The target is a (2Fe-2S) ferredoxin domain-containing protein from an unclassified Methylobacterium.

Target sequence: MDDTDREAARPARIRMARAGFTELVLVCSKCVKRQGLKKGSVRQQLKSELKRRLTARKPRVVEVGCLGPCPKRALAVITADSLAKQRIHLLDPQATPAQSVEALFPDFGPKGRLDLPDAAESPHR

Starting minibinder: DPPSVRIYPRREGNATFFLFTNADTGEPLMALALINGEIWLVFEESIPELMKKPLERIEKEPQ

Computed backbone of the complex, before any changes:
């Protein structure tokens, strides 16, 4: 017996909508402060680097307080992928934004683009 | 000051829901779902429905 009637068409359970962003990054602000970094600096650096690499997708980078673990010499960061795996990234506070993005999104590679699947055409500015 | 958060995963069918709560007060802040690698935002009015069931860890499925 197939009970497909209770599929996504049952609005009384959980109502939700597809996000307007395709990448989520949560940065622990307490980790940033502990490393002596300026408030918001890691968020802005990651957002800027992701925007340079994205053509059709929109990153959402947000600072939160503590994410649970509060490592002494690392920055705690969560991505949508790490949420799916129920893990938290520990970033090197001394890494460049490029190195940090590569650590968070290893499928990009140093010269790869985040949004390559749809178009293999040359980007224009 | 952004709040400290606690994140509770909850699997429902082909979706994994993540409830974000204020770590100090326990109040819900937001919730999202991951479905086939896509991010879905749970409407605020649906968050109480997520909270009706205990926020428990789902054991890994046996092989």
């Amino acid at each position: 017996m197939d009970d497909t009637d209770r599929e996504a068409a049952r609005p009384a359970r959980i109502r939700m909508a597809r996000a307007g962003f395709t990448e989520l990054v949560l940065v622990c602000s307490k980790c940033v402060k502990r490393q002596g970094l300026k408030k918001g600096s890691v968020r802005q650096q990651l957002k800027s680097e992701l925007k340079r690499r994205l053509t059709a997708r929109k990153p959402r980078v947000v600072e939160v307080g503590c994410l649970g673990p509060c490592p002494k010499r690392a920055l705690a960061v969560i991505t949508a992928d790490s949420l799916a795996k129920q893990r938290i990234h520990l970033l090197d506070p001394q890494a460049t934004p490029a190195q940090s993005v590569e650590a968070l999104f290893p499928d990009f590679g140093p010269k790869g683009r985040l949004d390559l699947p749809d178009a293999a055409e040359s980007p224009h500015r | 000051d952004p709040p400290s958060v606690r994140i509770y995963p909850r699997r429902e069918g082909n979706a994994t829901f993540f409830l974000f709560t204020n770590a100090d007060t326990g109040e819900p802040l937001m919730a999202l779902a991951l479905i086939n690698g896509e991010i879905w935002l749970v409407f605020e009015e649906s968050i109480p429905e997520l909270m009706k069931k205990p926020l428990e860890r789902i054991e890994k499925e046996p092989q």

All structures here come from modelling, and the effects on binding are predicted from those models, not measured.

Round 1. If the binder's serine 4 is mutated to aspartate, its complex with the target is predicted to form more readily. In this N-terminal loop, serine hydrogen-bonds to the target's Lys30. Aspartate turns that contact into a salt bridge while keeping the hydrogen bond to the backbone of target Cys66, so charge pairing probably explains the gain. This design becomes the reference, the best so far and the basis for comparison.

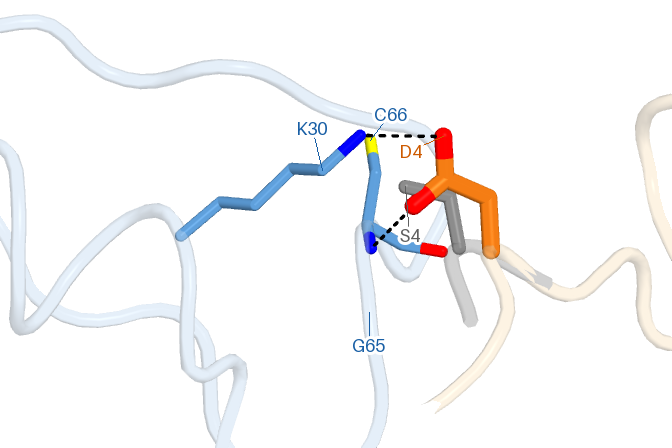
Serine 4 (gray) to aspartate (orange), with target Lys30, Gly65 and Cys66 in blue. Throughout, dashed lines are the polar contacts of just the one model drawn; the text goes by what most predictions agree on, which may be fewer bonds.

Round 2. Phenylalanine 43 to aspartate, versus the reference: predicted equivalent. This loop residue stops touching target Met16 and Ala17 but keeps its packing and backbone hydrogen bond with Arg15. The main chain may matter more here than the ring. Phe43 stays.

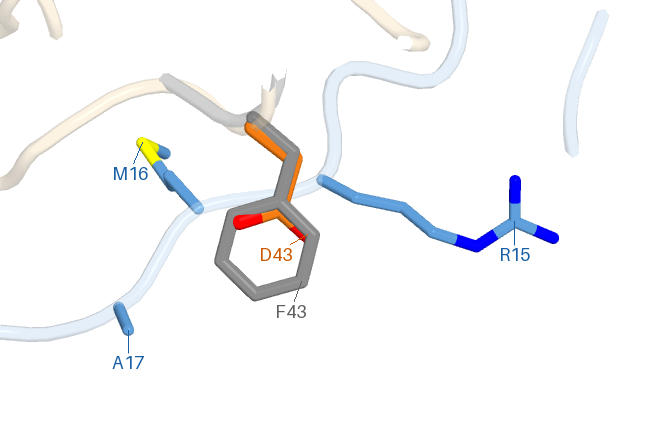
Phenylalanine 43 to aspartate, beside target Arg15, Met16 and Ala17.

Round 3. With valine 5 to isoleucine, proline 9 to threonine and leucine 32 to methionine, predicted affinity increases greatly. On the binder's first strand, Ile5 keeps the backbone bond to target Cys66 and rests against Val64, where valine lay against Leu67, while Thr9 only grazes the target Gln86 that proline packed against. On the third strand, Met32 settles onto target Leu24, which leucine scarcely reached.

Elsewhere, binder Phe20, Lys60 and Pro62 pick up target Leu83, Leu67 and Leu90, respectively, and binder Glu49 leaves target Ile14. Better hydrophobic packing is a plausible cause, though no single mutation can be credited. All three enter the reference.

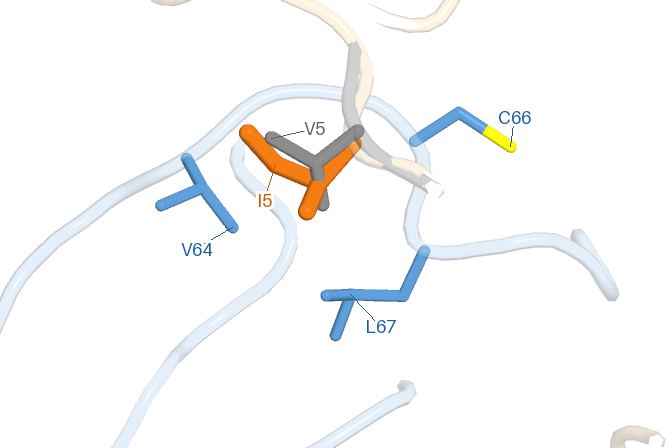
Valine 5 to isoleucine, with target Val64, Cys66 and Leu67.

Round 4. If the binder takes aspartate 4 to lysine, glutamate 38 to proline and phenylalanine 43 to isoleucine, the complex is expected to form less readily. Lys4 loses the salt bridge to target Lys30, and Pro38, in the fourth strand, loses the one to target Arg18. Ile43 holds target Arg15 and Met16 but not Ala17, and binder Pro3 loses its backbone bond to target Gly65. The broken polar pairings are likely contributors, in unknown shares. The reference stands.

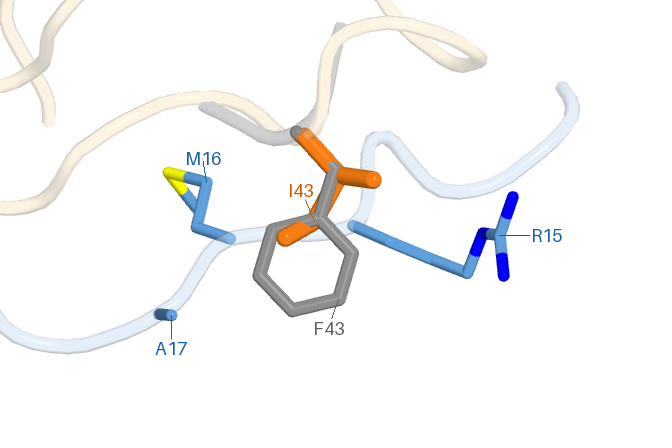
Phenylalanine 43 to isoleucine, with target Arg15, Met16 and Ala17.

Round 5. Phenylalanine 43 to aspartate, now versus the round 3 reference: computed to be equivalent. Again the backbone bond to target Arg15 survives while contact with Met16 and Ala17 goes. Binder Lys60 also slips off target Leu67. The ring appears dispensable in both backgrounds, but removing it gains nothing, so the mutation is dropped.

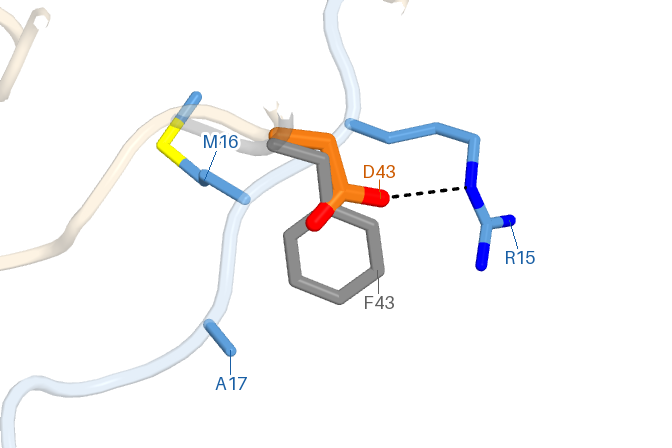
Phenylalanine 43 to aspartate, shown against target Arg15, Met16 and Ala17.

Round 6. In the event of mutating aspartate 4 to tryptophan, modelled affinity decreases. Tryptophan still touches target Cys66 and hydrogen-bonds to its backbone, but a neutral ring cannot form the salt bridge with Lys30. Binder Gln63 also loses target His89. This single mutation supports the idea that position 4 benefits from negative charge, and Asp4 stays.

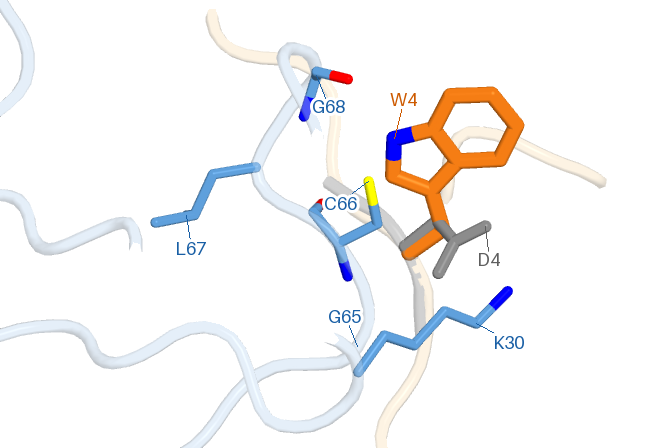
Aspartate 4 to tryptophan, with target Lys30 and the loop from Gly65 to Gly68.

Round 7. If glutamate 38 is changed to glutamine, the complex is predicted to form about as readily. The salt bridge to target Arg18 becomes a hydrogen bond, and among other shifts binder Glu49 gains a salt bridge to target Arg13. Either the neutral amide is an adequate partner or the new pairing compensates. The reference keeps Glu38.

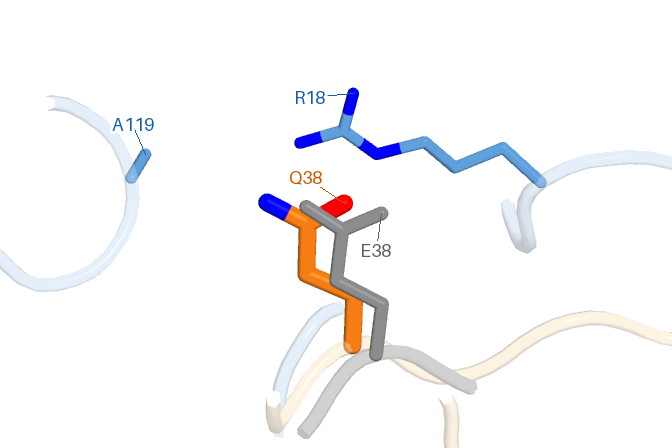
Glutamate 38 to glutamine, with target Arg18 and Ala119.

Round 8. Isoleucine 39 to valine, lysine 60 to isoleucine and proline 62 to leucine, versus the reference: predicted far worse. In the fourth strand, the shorter Val39 keeps its backbone bond to target Ala19 and its packing with Ala19 and Phe21, but no longer reaches Glu23 or Ala80. In the binder's C-terminal loop, Ile60 trades target Leu67 for Pro69 and Arg87, Leu62 adds target Pro69, and Gln63 loses target His89.

A gap beside position 39, or a floppier tail without proline, could be responsible, though the contacts do not clearly explain so large a drop. None of the three is kept.

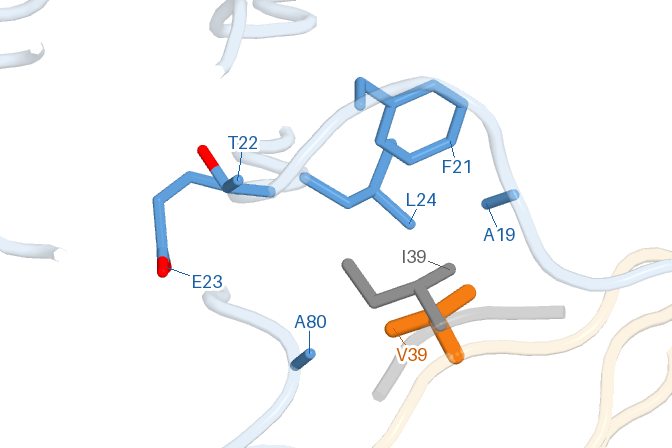
Isoleucine 39 to valine, among target Ala19, Phe21, Glu23 and Ala80.

Round 9. On mutating lysine 60 to phenylalanine, affinity is expected to increase. Lysine lies against target Leu67 and Ile88. The ring gives up Leu67, keeps Ile88 and adds Pro69, Ile78, Leu83, Gln86 and Arg87 of the target. An aromatic side chain seems to fill this largely nonpolar patch better than a flexible, charged one, even though binder Phe20 loses touch with target Leu83. Phe60 joins the reference.

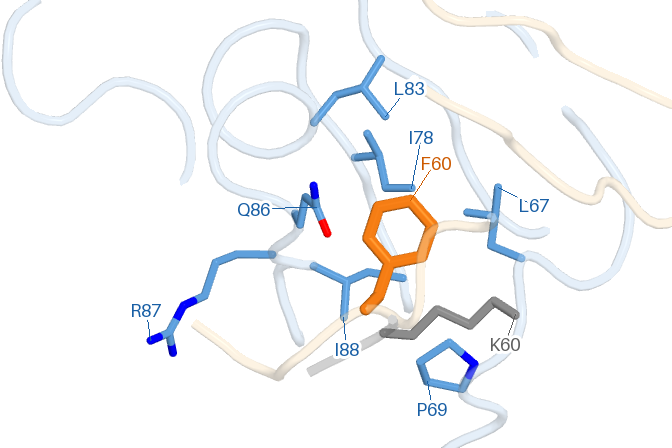
Lysine 60 to phenylalanine, with target Leu67, Pro69, Ile78, Leu83 and Gln86 to Ile88.

Round 10. If the binder undergoes aspartate 4 to glutamine, glutamate 49 to tryptophan and isoleucine 58 to histidine, the modelled complex forms less readily. Gln4 loses both the salt bridge to target Lys30 and the hydrogen bond to Cys66, and neighbouring binder Pro3 loses its bond to target Gly65. Trp49, in the helix, touches target Arg13 as glutamate did.

His58 adds a hydrogen bond to the backbone of target Leu83, and binder Asp1 pairs with target Lys33, yet the balance is unfavorable. Rounds 4 and 6 make position 4 the likeliest cause, though it is not isolated here. The set is discarded.

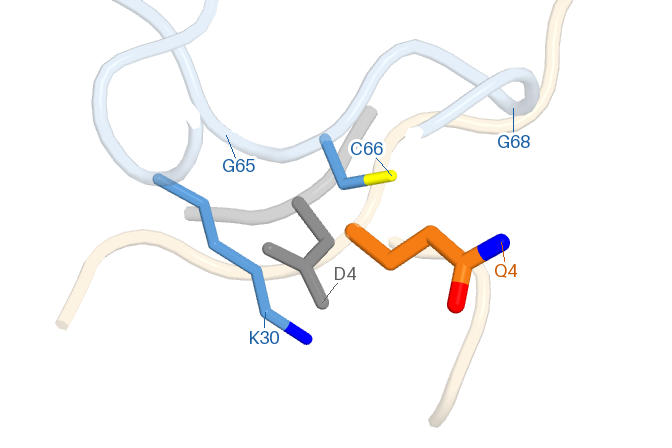
Aspartate 4 to glutamine, near target Lys30, Gly65, Cys66 and Gly68.

Round 11. Aspartate 1 to glutamine, threonine 9 to valine and phenylalanine 43 to proline, versus the reference: equivalent by prediction. Positions 1 and 9 have little or no target contact either way. Proline, which has no amide hydrogen, loses the backbone bond to target Arg15, and binder Ser46 lets go of target Ile14 and Arg15. The contacts do not explain why this is tolerated, and even the backbone bond at 43 now looks optional. The reference is unchanged.

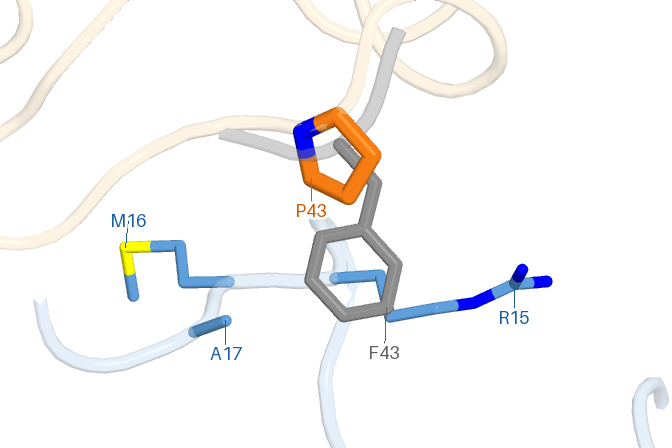
Phenylalanine 43 to proline, beside target Arg15, Met16 and Ala17.

Round 12. With arginine 10 to lysine, phenylalanine 18 to tyrosine and serine 46 to arginine, computed affinity stays about level. Lys10 makes no lasting contact, and Tyr18 meets target Leu83 just as phenylalanine does. Arg46 replaces a hydrogen bond to the backbone of target Arg15 with packing against that residue, bringing like charges close. The added contact and the repulsion may cancel. Nothing is carried forward.

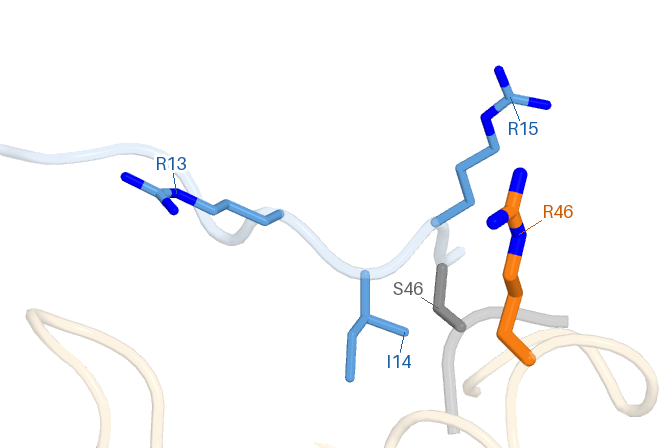
Serine 46 to arginine, with target Arg13, Ile14 and Arg15.

Round 13. If proline 3 is mutated to leucine, the complex is expected to form as readily as before. This loop position bonds to target Gly65 through the main chain, which leucine also does, so the side chain probably matters little. Binder Phe20 loses target Leu26 at no evident cost. Pro3 remains.

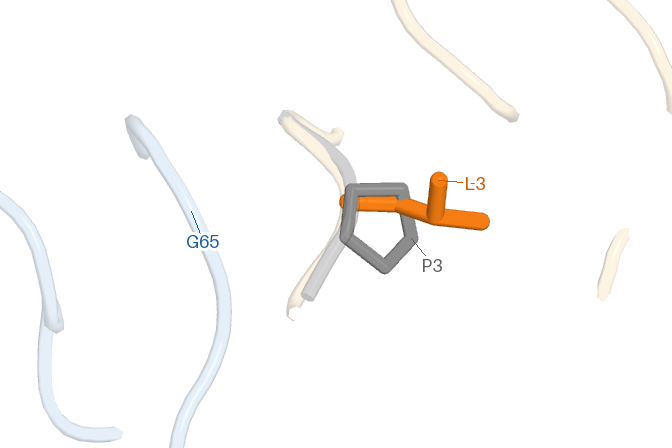
Proline 3 to leucine, next to target Gly65.

Round 14. Valine 42 to isoleucine, versus the reference: modelled as equivalent. Both branched side chains suit a strand and lean on target Ile14. Binder Ala33 gains contact with target Met16, but the extra carbon itself finds no new partner, which may be why little changes. Val42 is retained.

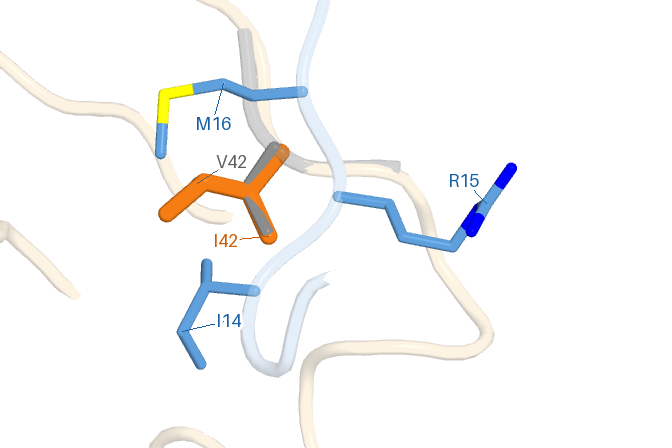
Valine 42 to isoleucine, with target Ile14, Arg15 and Met16.

Round 15. In the event of returning isoleucine 5 to valine, predicted affinity stays put. Valine keeps the contact with target Val64 and the backbone bond to Cys66, and also touches Leu67. Binder Phe18 gains target Ala84. This hints that the round 3 gain owes more to Thr9, Met32 or both, although the background now includes Phe60. Ile5 stays.

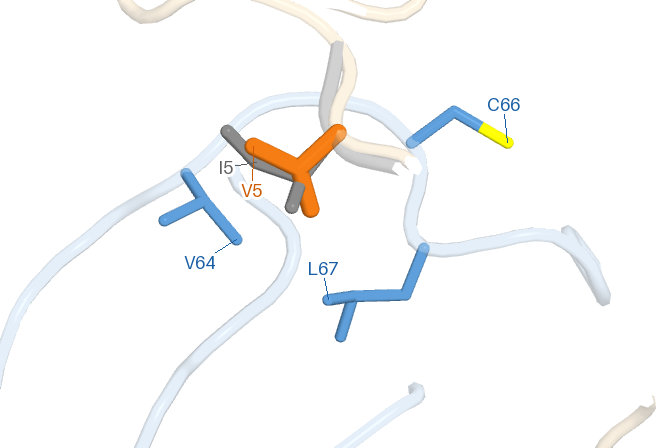
Isoleucine 5 to valine, beside target Val64, Cys66 and Leu67.

Round 16. If glutamate 45 is changed to aspartate, the complex is predicted to form about as readily. The shorter acid still makes the salt bridge from the binder's helix to target Arg15, suggesting that either length serves. The reference keeps Glu45.

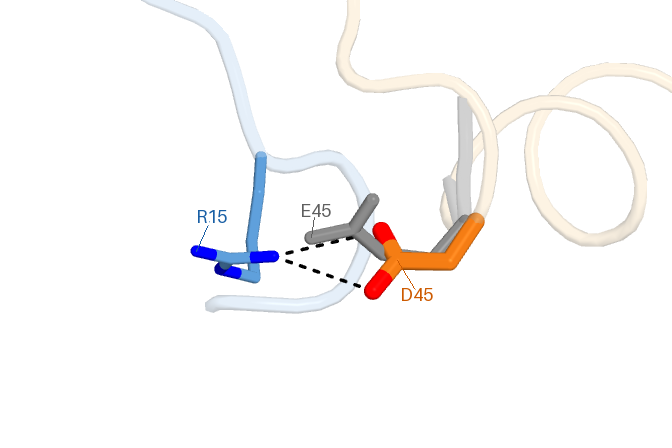
Glutamate 45 to aspartate, with target Arg15.

The best design overall is the round 9 reference, carrying Asp4, Ile5, Thr9, Met32 and Phe60. It is predicted to bind far better than the starting design, and its interface is modelled with confidence.

Final sequence: DPPDIRIYTRREGNATFFLFTNADTGEPLMAMALINGEIWLVFEESIPELMKKPLERIEFEPQ

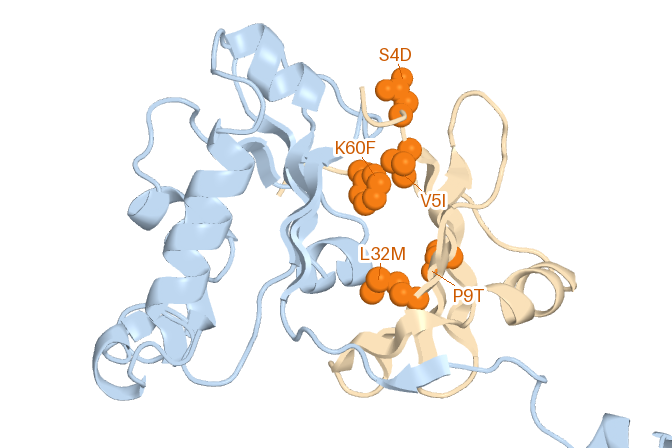
The final complex, with the target in pale blue, the binder in pale orange and side chains that differ from the start as orange spheres.

The predictions most clearly favor an aspartate at binder position 4, paired with target Lys30, and an aromatic ring at 60, filling the patch around target Pro69, Ile78, Leu83 and Ile88. Methionine at 32, reaching target Leu24, is favored as part of a group with Thr9 and Ile5. These sit on a framework of backbone hydrogen bonds: binder 3 and 5 with target Gly65 and Cys66, binder 39 and 41 with target Ala19 and Ala17, and the binder's tail with target Gln86 to Ile88.

The models accept valine or isoleucine at binder 5 and 42, either acid at 45, glutamine at 38, leucine at 3 and quite different residues at 43. They disfavor every tested design that gives up Asp4, whether for a bulky, neutral or positive side chain. They also argue against combining a shorter residue at 39 with isoleucine at 60 and leucine at 62, and call for caution with proline at 38, although those mutations are seen only in groups.